The target was a ketosteroid isomerase-related protein from Betaproteobacteria, possibly a single domain of it. The site combined a helical face near its N terminus with a neighbouring strand, placing charged and polar side chains around a few hydrophobic ones. The binder was a nanobody, numbered here sequentially along its chain rather than by an antibody scheme. All structures were computed, and every outcome came from comparing predicted interfaces, not from measurement.

Target sequence: MSLHADQSTDVITRFNLAFQQYTPDALPALLAEHCVLENTSAGPNGLRHVGRAACLAVWQAIAADRGGRFELEEVIALGDTTLIYWCYHRISPASSTRGVNIMRVQDGLIVDARGYVKAG

Starting nanobody: EVQLVESGGGLVQPGGSLRLSCAASGRTSSILLMAWFRQAPGQEREFVAGILLSDGEKLYADSVRGRFTNSRDNSKNTLYLQMNSLRAEDTAVYYCAALLARRPPETDVLTARYYWGQGTLVTVSS

Co-folded model of the target and the binder:
Amino acid sequence: MSLHADQSTDVITRFNLAFQQYTPDALPALLAEHCVLENTSAGPNGLRHVGRAACLAVWQAIAADRGGRFELEEVIALGDTTLIYWCYHRISPASSTRGVNIMRVQDGLIVDARGYVKAG
Amino acid sequence: EVQLVESGGGLVQPGGSLRLSCAASGRTSSILLMAWFRQAPGQEREFVAGILLSDGEKLYADSVRGRFTNSRDNSKNTLYLQMNSLRAEDTAVYYCAALLARRPPETDVLTARYYWGQGTLVTVSS
């Protein structure tokens, strides 16, 4: 078993839990200082957030938002890359969005993330 | 792969206590997280409490912190949830869940997903 995949899976499990239990304070320890997030929004670069603080601003707001509920569908890990298949439910008005995040983990920290949602 | 069987649900008055159990069998060595979720009528399933198997860290939803205590008996692969100071809003079906990792033979791919028990009903009513 690859040691790298085990480390990535632990980091991603903790990352997903922050959204499932609404604990944004668990997120800072999981991100590298140079982390980059390309969010699900459209645009020439997407919405690109560079640096740990910028990524935290996005993710902590989502993790704190009790108007939404994160549902994990599946995690697929290979090497330093992990795919998170998810569904995000909103209560008012009721809706569901399914997507995938492509995460990279290096030295036990998230260094890169790209999010995509299923059109429809 | 893994079978989860909950027990211990029932009817209890507000302020009372219950202890839920979840016996895990099958492929338990690959479990990353054991957790309790609950679902009230007409609501989405929500996280209640969990234990990370990597280091034993215990996790709680804010709504139950200080009232519920989870624990695990490794010798029996059993997860427990001690629920104290129960309130009407704790009424729900409680599900045991295991986040199970799999690595198909001859691959470096690891997959993980939740496996669920059948649920046990907890009713908090006068």
């Amino acid at each position: 078993m690859s040691l790298h995949a085990d480390q990535s899976t632990d980091v991603i499990t903790r990352f997903n839990l922050a959204f499932q239990q609404y604990t944004p304070d668990a997120l800072p320890a999981l991100l590298a200082e140079h982390c980059v997030l390309e969010n699900t929004s459209a645009g020439p670069n997407g919405l690109r957030h560079v640096g740990r603080a910028a990524c935290l601003a996005v993710w902590q707001a989502i993790a704190a938002d009790r108007g939404g509920r994160f549902e994990l569908e599946e995690v697929i890990a290979l090497g330093d890359t992990t795919l998170i298949y998810w569904c995000y439910h909103r209560i008012s008005p009721a809706s569901s969005t399914r997507g995938v995040n492509i995460m990279r983990v290096q030295d036990g920290l998230i260094v890169d993330a790209r999010g995509y949602v299923k059109a429809g | 792969e893994v079978q989860l069987v909950e027990s211990g649900g029932g009817l209890v008055q507000p302020g009372g206590s219950l202890r839920l159990s979840c016996a895990a069998s099958g492929r338990t060595s690959s479990i990353l997280l054991m957790a309790w979720f609950r679902q009230a009528p007409g609501q989405e399933r929500e996280f209640v409490a969990g234990i990370l198997l990597s280091d034993g860290e215990k996790l709680y939803a804010d709504s139950v912190r200080g009232r519920f205590t989870n624990s695990r008996d490794n010798s029996k692969n059993t997860l427990y949830l001690q629920m104290n100071s129960l309130r009407a809003e704790d009424t729900a079906v409680y599900y045991c869940a295991a986040l199970l990792a799999r690595r198909p033979p001859e691959t470096d791919v690891l997959t993980a997903r939740y496996y669920w028990g059948q649920g046990t009903l907890v009713t908090v009513s006068s």

Initially, the nanobody's CDR1 and CDR2 loops covered the helical face. Its L33, L52 and L59 gathered around target L17, while D55 and E57 formed salt bridges with target R14. CDR3 followed the strand, its backbone hydrogen-bonding to target V75 and A77, and framework residues E44 and D62 paired with target R69 and R66. Each step modified the parent sequence, meaning the best design up to that point, and was judged against it.

The first step combined L59->N in CDR2 with L110->N, T111->F and Y114->F in CDR3, and the modelled interface deteriorated sharply. L59 had rested against target L17 and Q21, L110 had paired its backbone with target A77, and T111 had lain on target I76. Y114 had touched target L72 and hydrogen-bonded to Q20, a bond that a phenylalanine side chain cannot make. The variant had no reliable placement, so its new contacts were unknown.

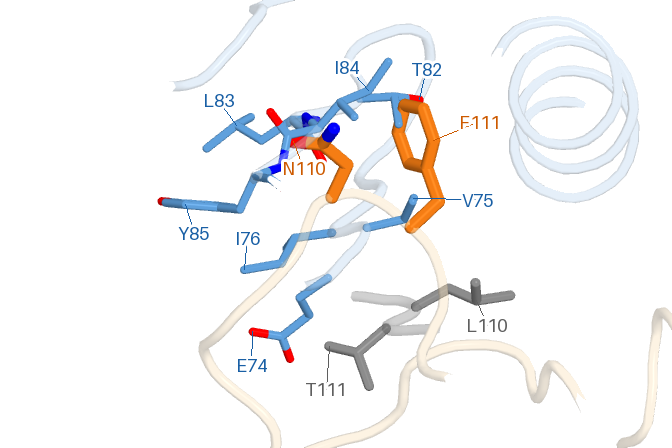
L110->N and T111->F laid onto the parent's pose near target E74, V75 and I76, with old side chains gray, new ones orange and target residues blue. Here and below, any dashes link polar atoms that lie close in one sampled model; the description keeps to bonds found in a majority of the models.

The second step made a single CDR2 replacement, E57->N, and the predicted effect was strongly negative. The glutamate had formed a salt bridge with target R14; with the shorter, neutral asparagine, no dependable complex emerged. The starting interface may have relied on that charge pair, although one replacement could not establish a general need for it.

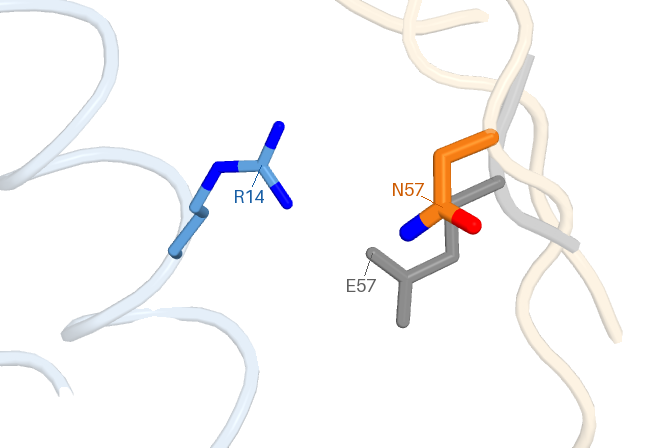
E57->N beside target R14.

With L33->E, L52->E, L59->D and L110->I, the third step was predicted to bind much more weakly. The leucines at 33, 52 and 59 had all contacted target L17, and L110 had bordered target A77. The new binding mode was uncertain, but surrounding a hydrophobic side chain with carboxylates would plausibly cost hydration that nearby target R14 could not repay.

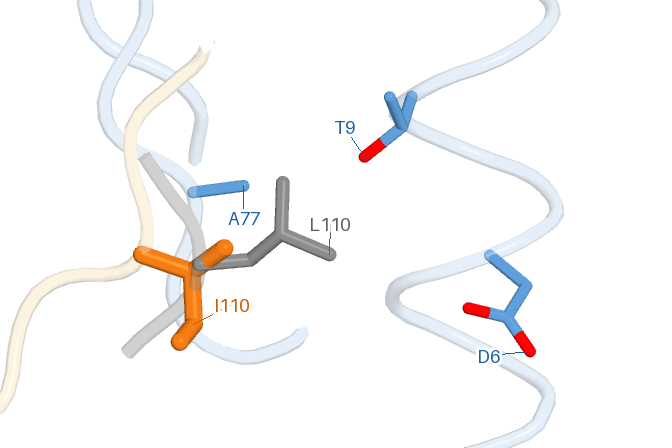
L110->I laid onto the parent's pose, with target D6, T9 and A77.

The fourth step introduced L33->F, D55->L, L59->F and L99->I, and the modelled interface became far poorer. D55 could no longer offer a charge to target R14, and rigid rings replaced leucines that had fitted against target L17. L99, in CDR3, had only grazed target T13 and L72. Crowding and the lost charge were both possible causes, but no trustworthy pose was available to separate them.

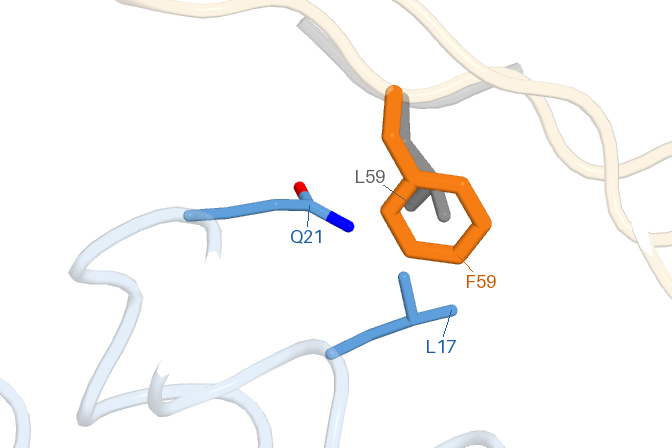
L59->F with target L17 and Q21.

S54->H, L59->F, L99->S and A112->R made up the fifth step, whose predicted effect was heavily negative. S54 had hydrogen-bonded to target D10, and A112 had paired its backbone with target V75. Both gave way to much larger residues, as L59 took a ring beside target L17 and Q21 and position 99 lost its hydrophobic bulk. The variant's position on the target remained unresolved.

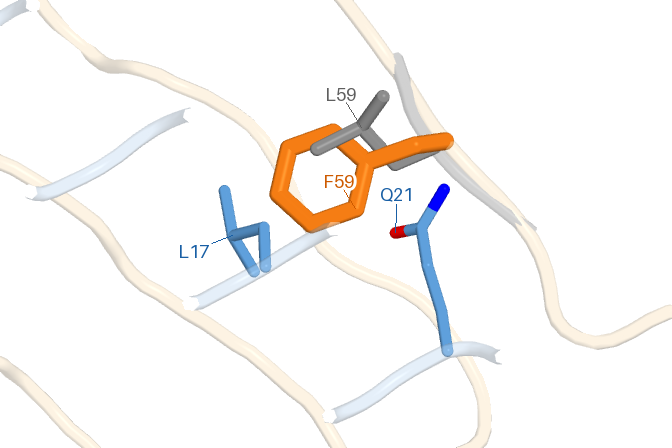
L59->F laid onto the parent's pose beside target L17 and Q21.

The sixth step changed CDR3 through R103->M, D108->Q, T111->F and R113->K, and predicted binding weakened greatly. Apart from T111 on target I76, these residues had been peripheral: R103 brushed the target's N-terminal region, D108 its A77 and L78, and R113 its E73 and E74. No convincing pose remained, and such light contacts did little to explain the size of the loss.

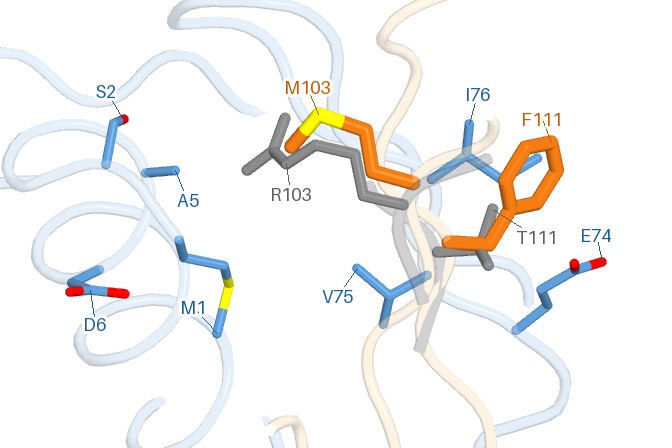
T111->F and R103->M with target M1, D6, E74 and I76.

In the seventh step, L52->N, L59->D, D108->E and L110->G made the modelled interface deteriorate severely. Polar groups replaced the leucines that had covered target R14, L17 and Q21. Glycine could in principle keep the backbone pairing of L110 with target A77, but its flexibility might have loosened that segment. This remained an inference, since the complex could not be modelled reliably.

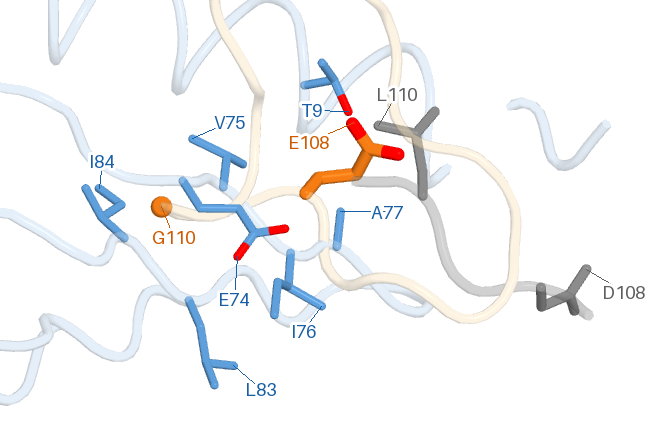
L110->G and D108->E laid onto the parent's pose near target T9, I76 and A77.

The eighth step, L52->F, D55->S, L59->I and L99->K, was predicted to bind far more weakly. Positions 52 and 59 stayed hydrophobic but changed shape beside target L17, and the D55 charge facing target R14 disappeared. Lysine also brought a charge to a position that had lightly touched target L72. With no settled pose, the contributions could not be told apart.

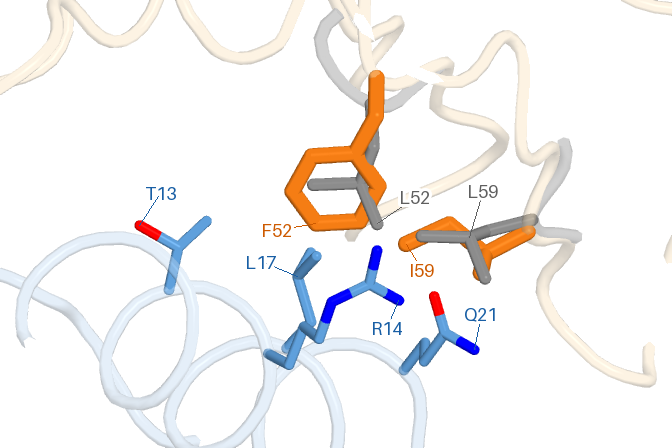
L52->F and L59->I laid onto the parent's pose, with target T13, R14, L17 and Q21.

For L33->I, L52->F, L99->K and A112->I, the ninth step, the predicted effect was a large loss. The nanobody's salt-bridging residues were untouched, yet no credible placement was found. Reshaping L33 and L52 against target L17, adding charge near target L72, or putting a branched residue opposite target V75 could each have disturbed the fit.

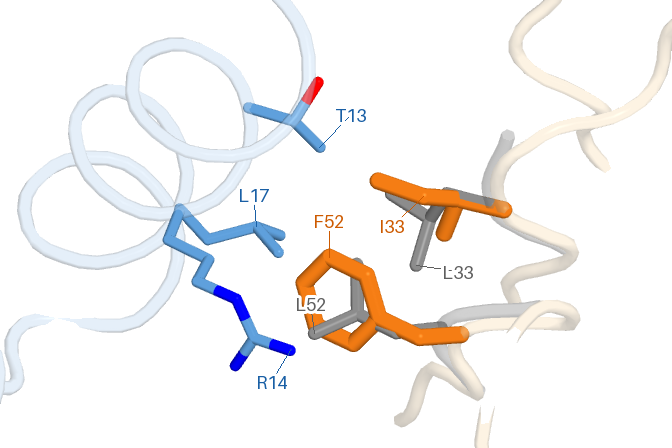
L52->F and L33->I laid onto the parent's pose near target T13, R14 and L17.

The tenth step brought together L33->E, L110->H and Y114->N, and the modelled interface worsened drastically. A carboxylate replaced the leucine on target L17, and a ring replaced the leucine beside target A77. Asparagine was probably too short to reach both target Q20 and L72 as Y114 had, though the variant's own contacts could not be determined.

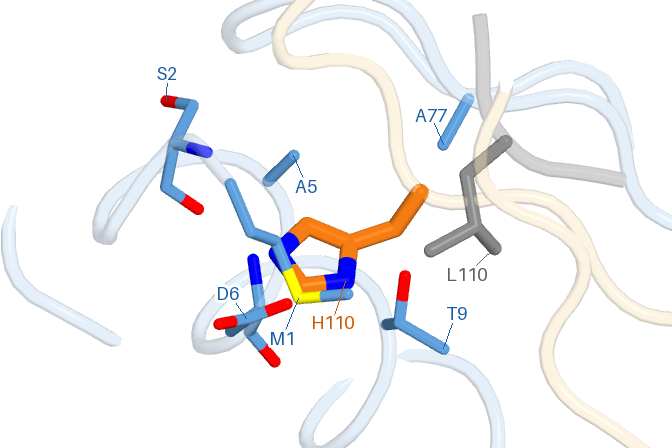
L110->H laid onto the parent's pose, with target A5, D6, T9 and A77.

After L33->Y, L52->I, T111->P and A112->I in the eleventh step, predicted binding was much weaker. Two replacements altered the cover over target L17. The others fell where CDR3 ran along target V75 and I76, and proline, with its constrained backbone, may have distorted the pairing there. The modelling left the pose in doubt.

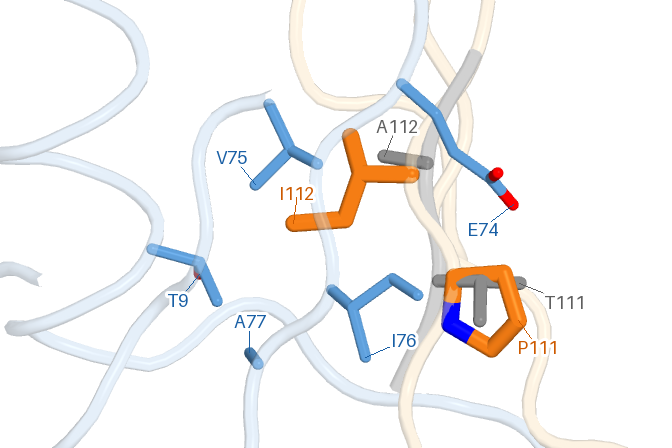
A112->I and T111->P alongside target E74, V75, I76 and A77.

The twelfth step comprised L33->R, T111->D and R113->M, and the modelled interface deteriorated. The nanobody adopted a different pose. R33 left target L17 to lie against target A57 and hydrogen-bond to its backbone, D111 met target N39 instead of I76, and M113 had no steady partner. Charges at formerly nonpolar contacts may have disfavored the original site. The starting sequence was still the parent.

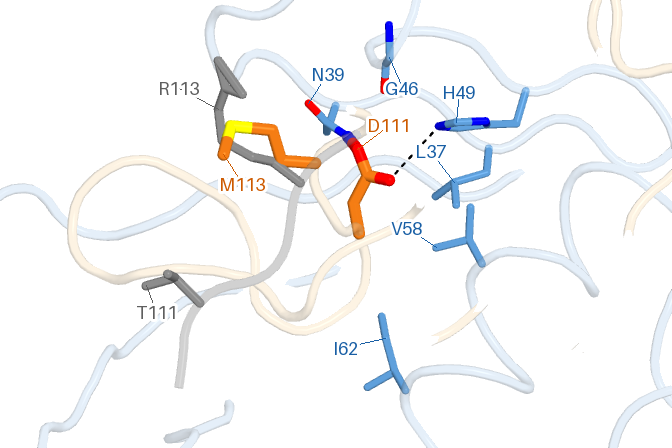
T111->D and R113->M, with the old binder laid onto the new pose near target L37, N39 and H49.

The thirteenth step combined L59->T, L99->F, L110->R and A112->M, and the modelled interface improved. T59 gave up target L17 but hydrogen-bonded to Q21. F99 lay against target L72 and V75, where leucine had made only glancing contact with T13 and L72. R110 kept the backbone pairing with target A77 and added hydrogen bonds to T9 and the backbone of A5. M112 likewise kept its pairing with target V75 while packing against V75 and T9.

Nearby, T111 shifted from target I76 to E74, and R113 formed a salt bridge with E74. The longer side chains seemed to reach unused surface while preserving the backbone pairing, although no single replacement could be credited. All four entered the parent sequence.

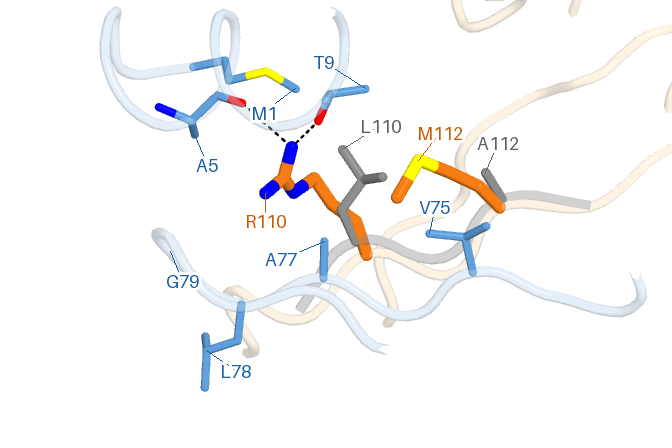
L110->R and A112->M with target A5, T9, V75 and A77.

T111->V alone was the fourteenth step, and the variant was predicted to bind more tightly. Both residues packed against target E74, so no new partner explained the gain. Valine keeps threonine's branched shape but exchanges the hydroxyl for a methyl group, which perhaps better suited the aliphatic part of the glutamate. It was carried forward.

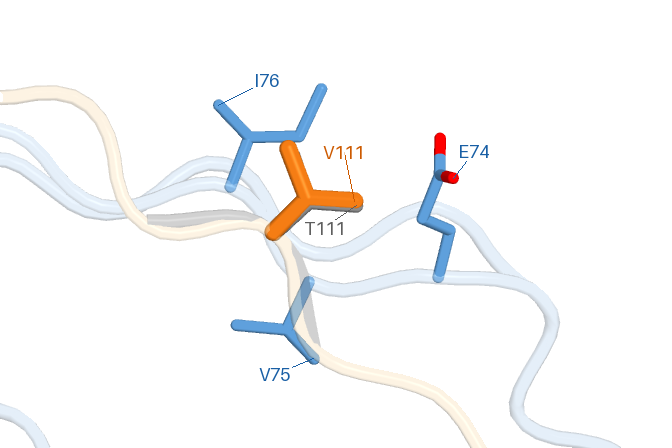
T111->V beside target E74, V75 and I76.

The fifteenth step made A101->V, P104->F, D108->G and V109->L in CDR3, with a positive predicted effect. Positions 101 and 104 had no steady target contact before or after. G108 skimmed target A77 and L78 as aspartate had, and L109 took over valine's contact with L78. The clearer change was at nanobody R110, which packed on target A77 and hydrogen-bonded to the backbones of A5 and G79. The loop may therefore have seated itself better, and the whole set was retained.

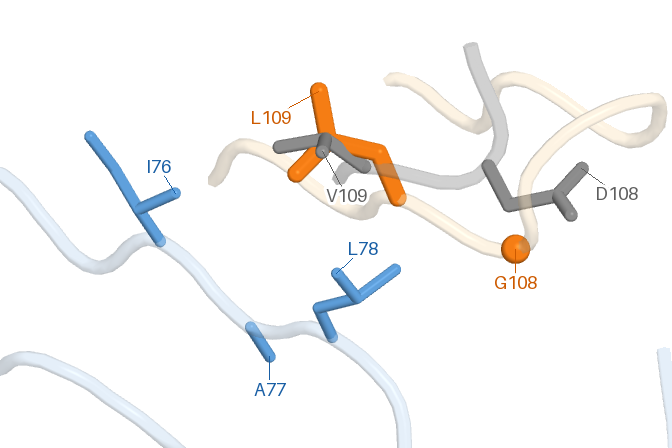
V109->L and D108->G with target I76, A77 and L78.

With L33->V, E57->S and L100->V, the sixteenth step improved the modelled interface. V33 kept the contact with target L17, and position 100 still had no steady partner. S57 gave up the salt bridge to target R14, while framework F47 lost its contacts with target L17 and Q20. These changes did not explain the gain. They did show that the E57 charge was dispensable in this background, despite the earlier result with asparagine. This variant became the parent sequence.

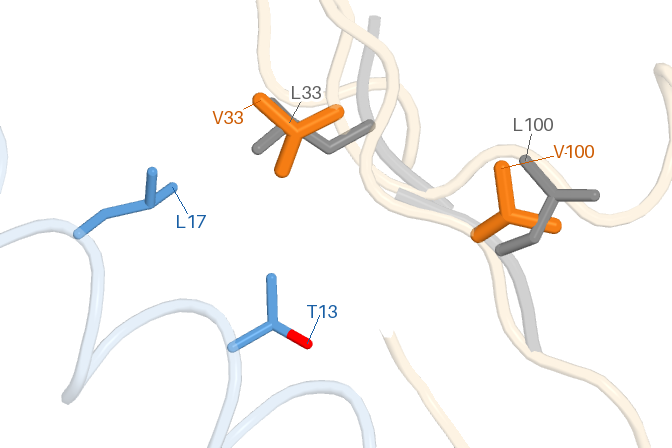
L33->V and L100->V with target T13 and L17.

The seventeenth step, L52->F, was predicted to bind more weakly. The ring kept leucine's contacts with target R14 and L17 and extended to D10 and T13, but neighbouring nanobody S54 lost its hydrogen bond to D10. The extra bulk apparently displaced a useful polar interaction, and leucine stayed.

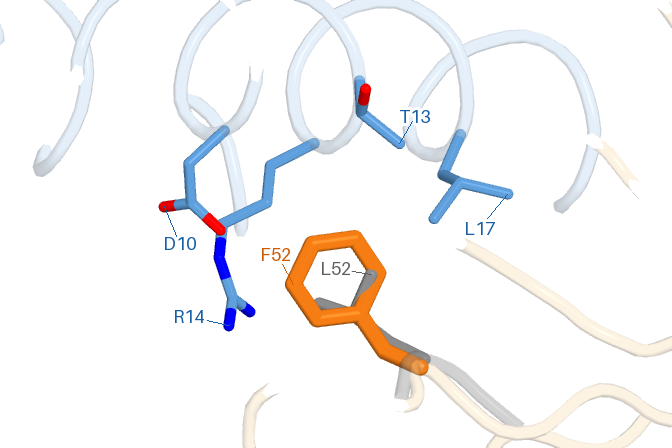
L52->F among target D10, T13, R14 and L17.

L109->F, the eighteenth step, left the modelled interface essentially unchanged. Leucine had touched target L78, and phenylalanine reached I76 as well. This hydrophobic patch seemed to accommodate the ring without rewarding it, so the parent sequence was kept.

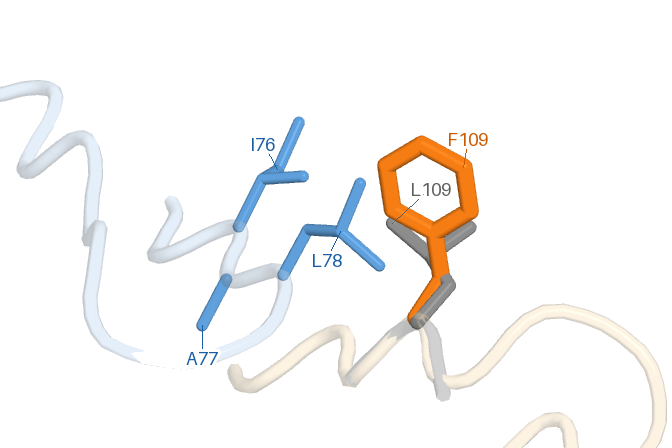
L109->F against target I76, A77 and L78.

The best design was thus the product of the sixteenth step. It carried the replacements from steps thirteen through sixteen, had a confidently modelled interface, and was predicted to bind much more tightly than the starting nanobody.

Final nanobody: EVQLVESGGGLVQPGGSLRLSCAASGRTSSILVMAWFRQAPGQEREFVAGILLSDGSKTYADSVRGRFTNSRDNSKNTLYLQMNSLRAEDTAVYYCAAFVVRRFPETGLRVMRYYWGQGTLVTVSS

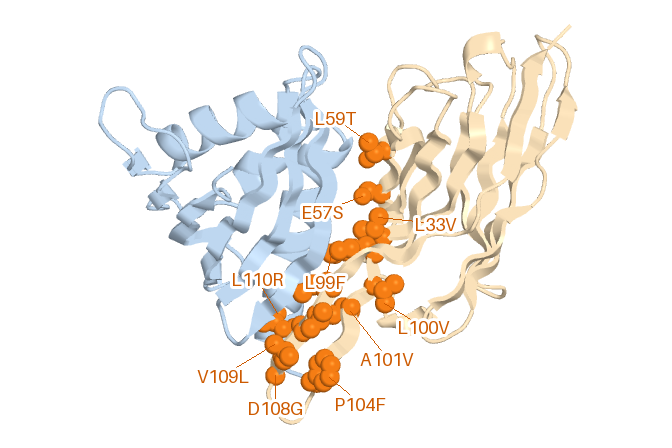
The final complex, with the target pale blue, the nanobody pale orange and side chains that differ from the start as orange spheres.

Taken together, the predictions favored a CDR3 whose backbone paired with target V75 and A77 through positions 112 and 110. The preferred combination placed a long hydrogen-bond donor, R110, toward target A5, T9 and G79, and hydrophobic F99 and M112 against target V75. Nonpolar V111 suited target E74, leucine or phenylalanine at 109 suited target L78, and Y114 linked target Q20 and L72.

On the helical face, the predictions favored modest aliphatic side chains, V33 and L52, over target L17. Around them, S54 bonded to target D10 and R14, D55 paired with target R14, and T59 bonded to target Q21. Nanobody E44, D62 and R103 supplied charges complementary to target R69, R66 and D6. The clearest thing to avoid was a ring at 52, along with asparagine at 57 in the starting background. Charges or rings at 33 and 59, and bulk or proline at 111, also appeared disfavored, though only in combination with other replacements.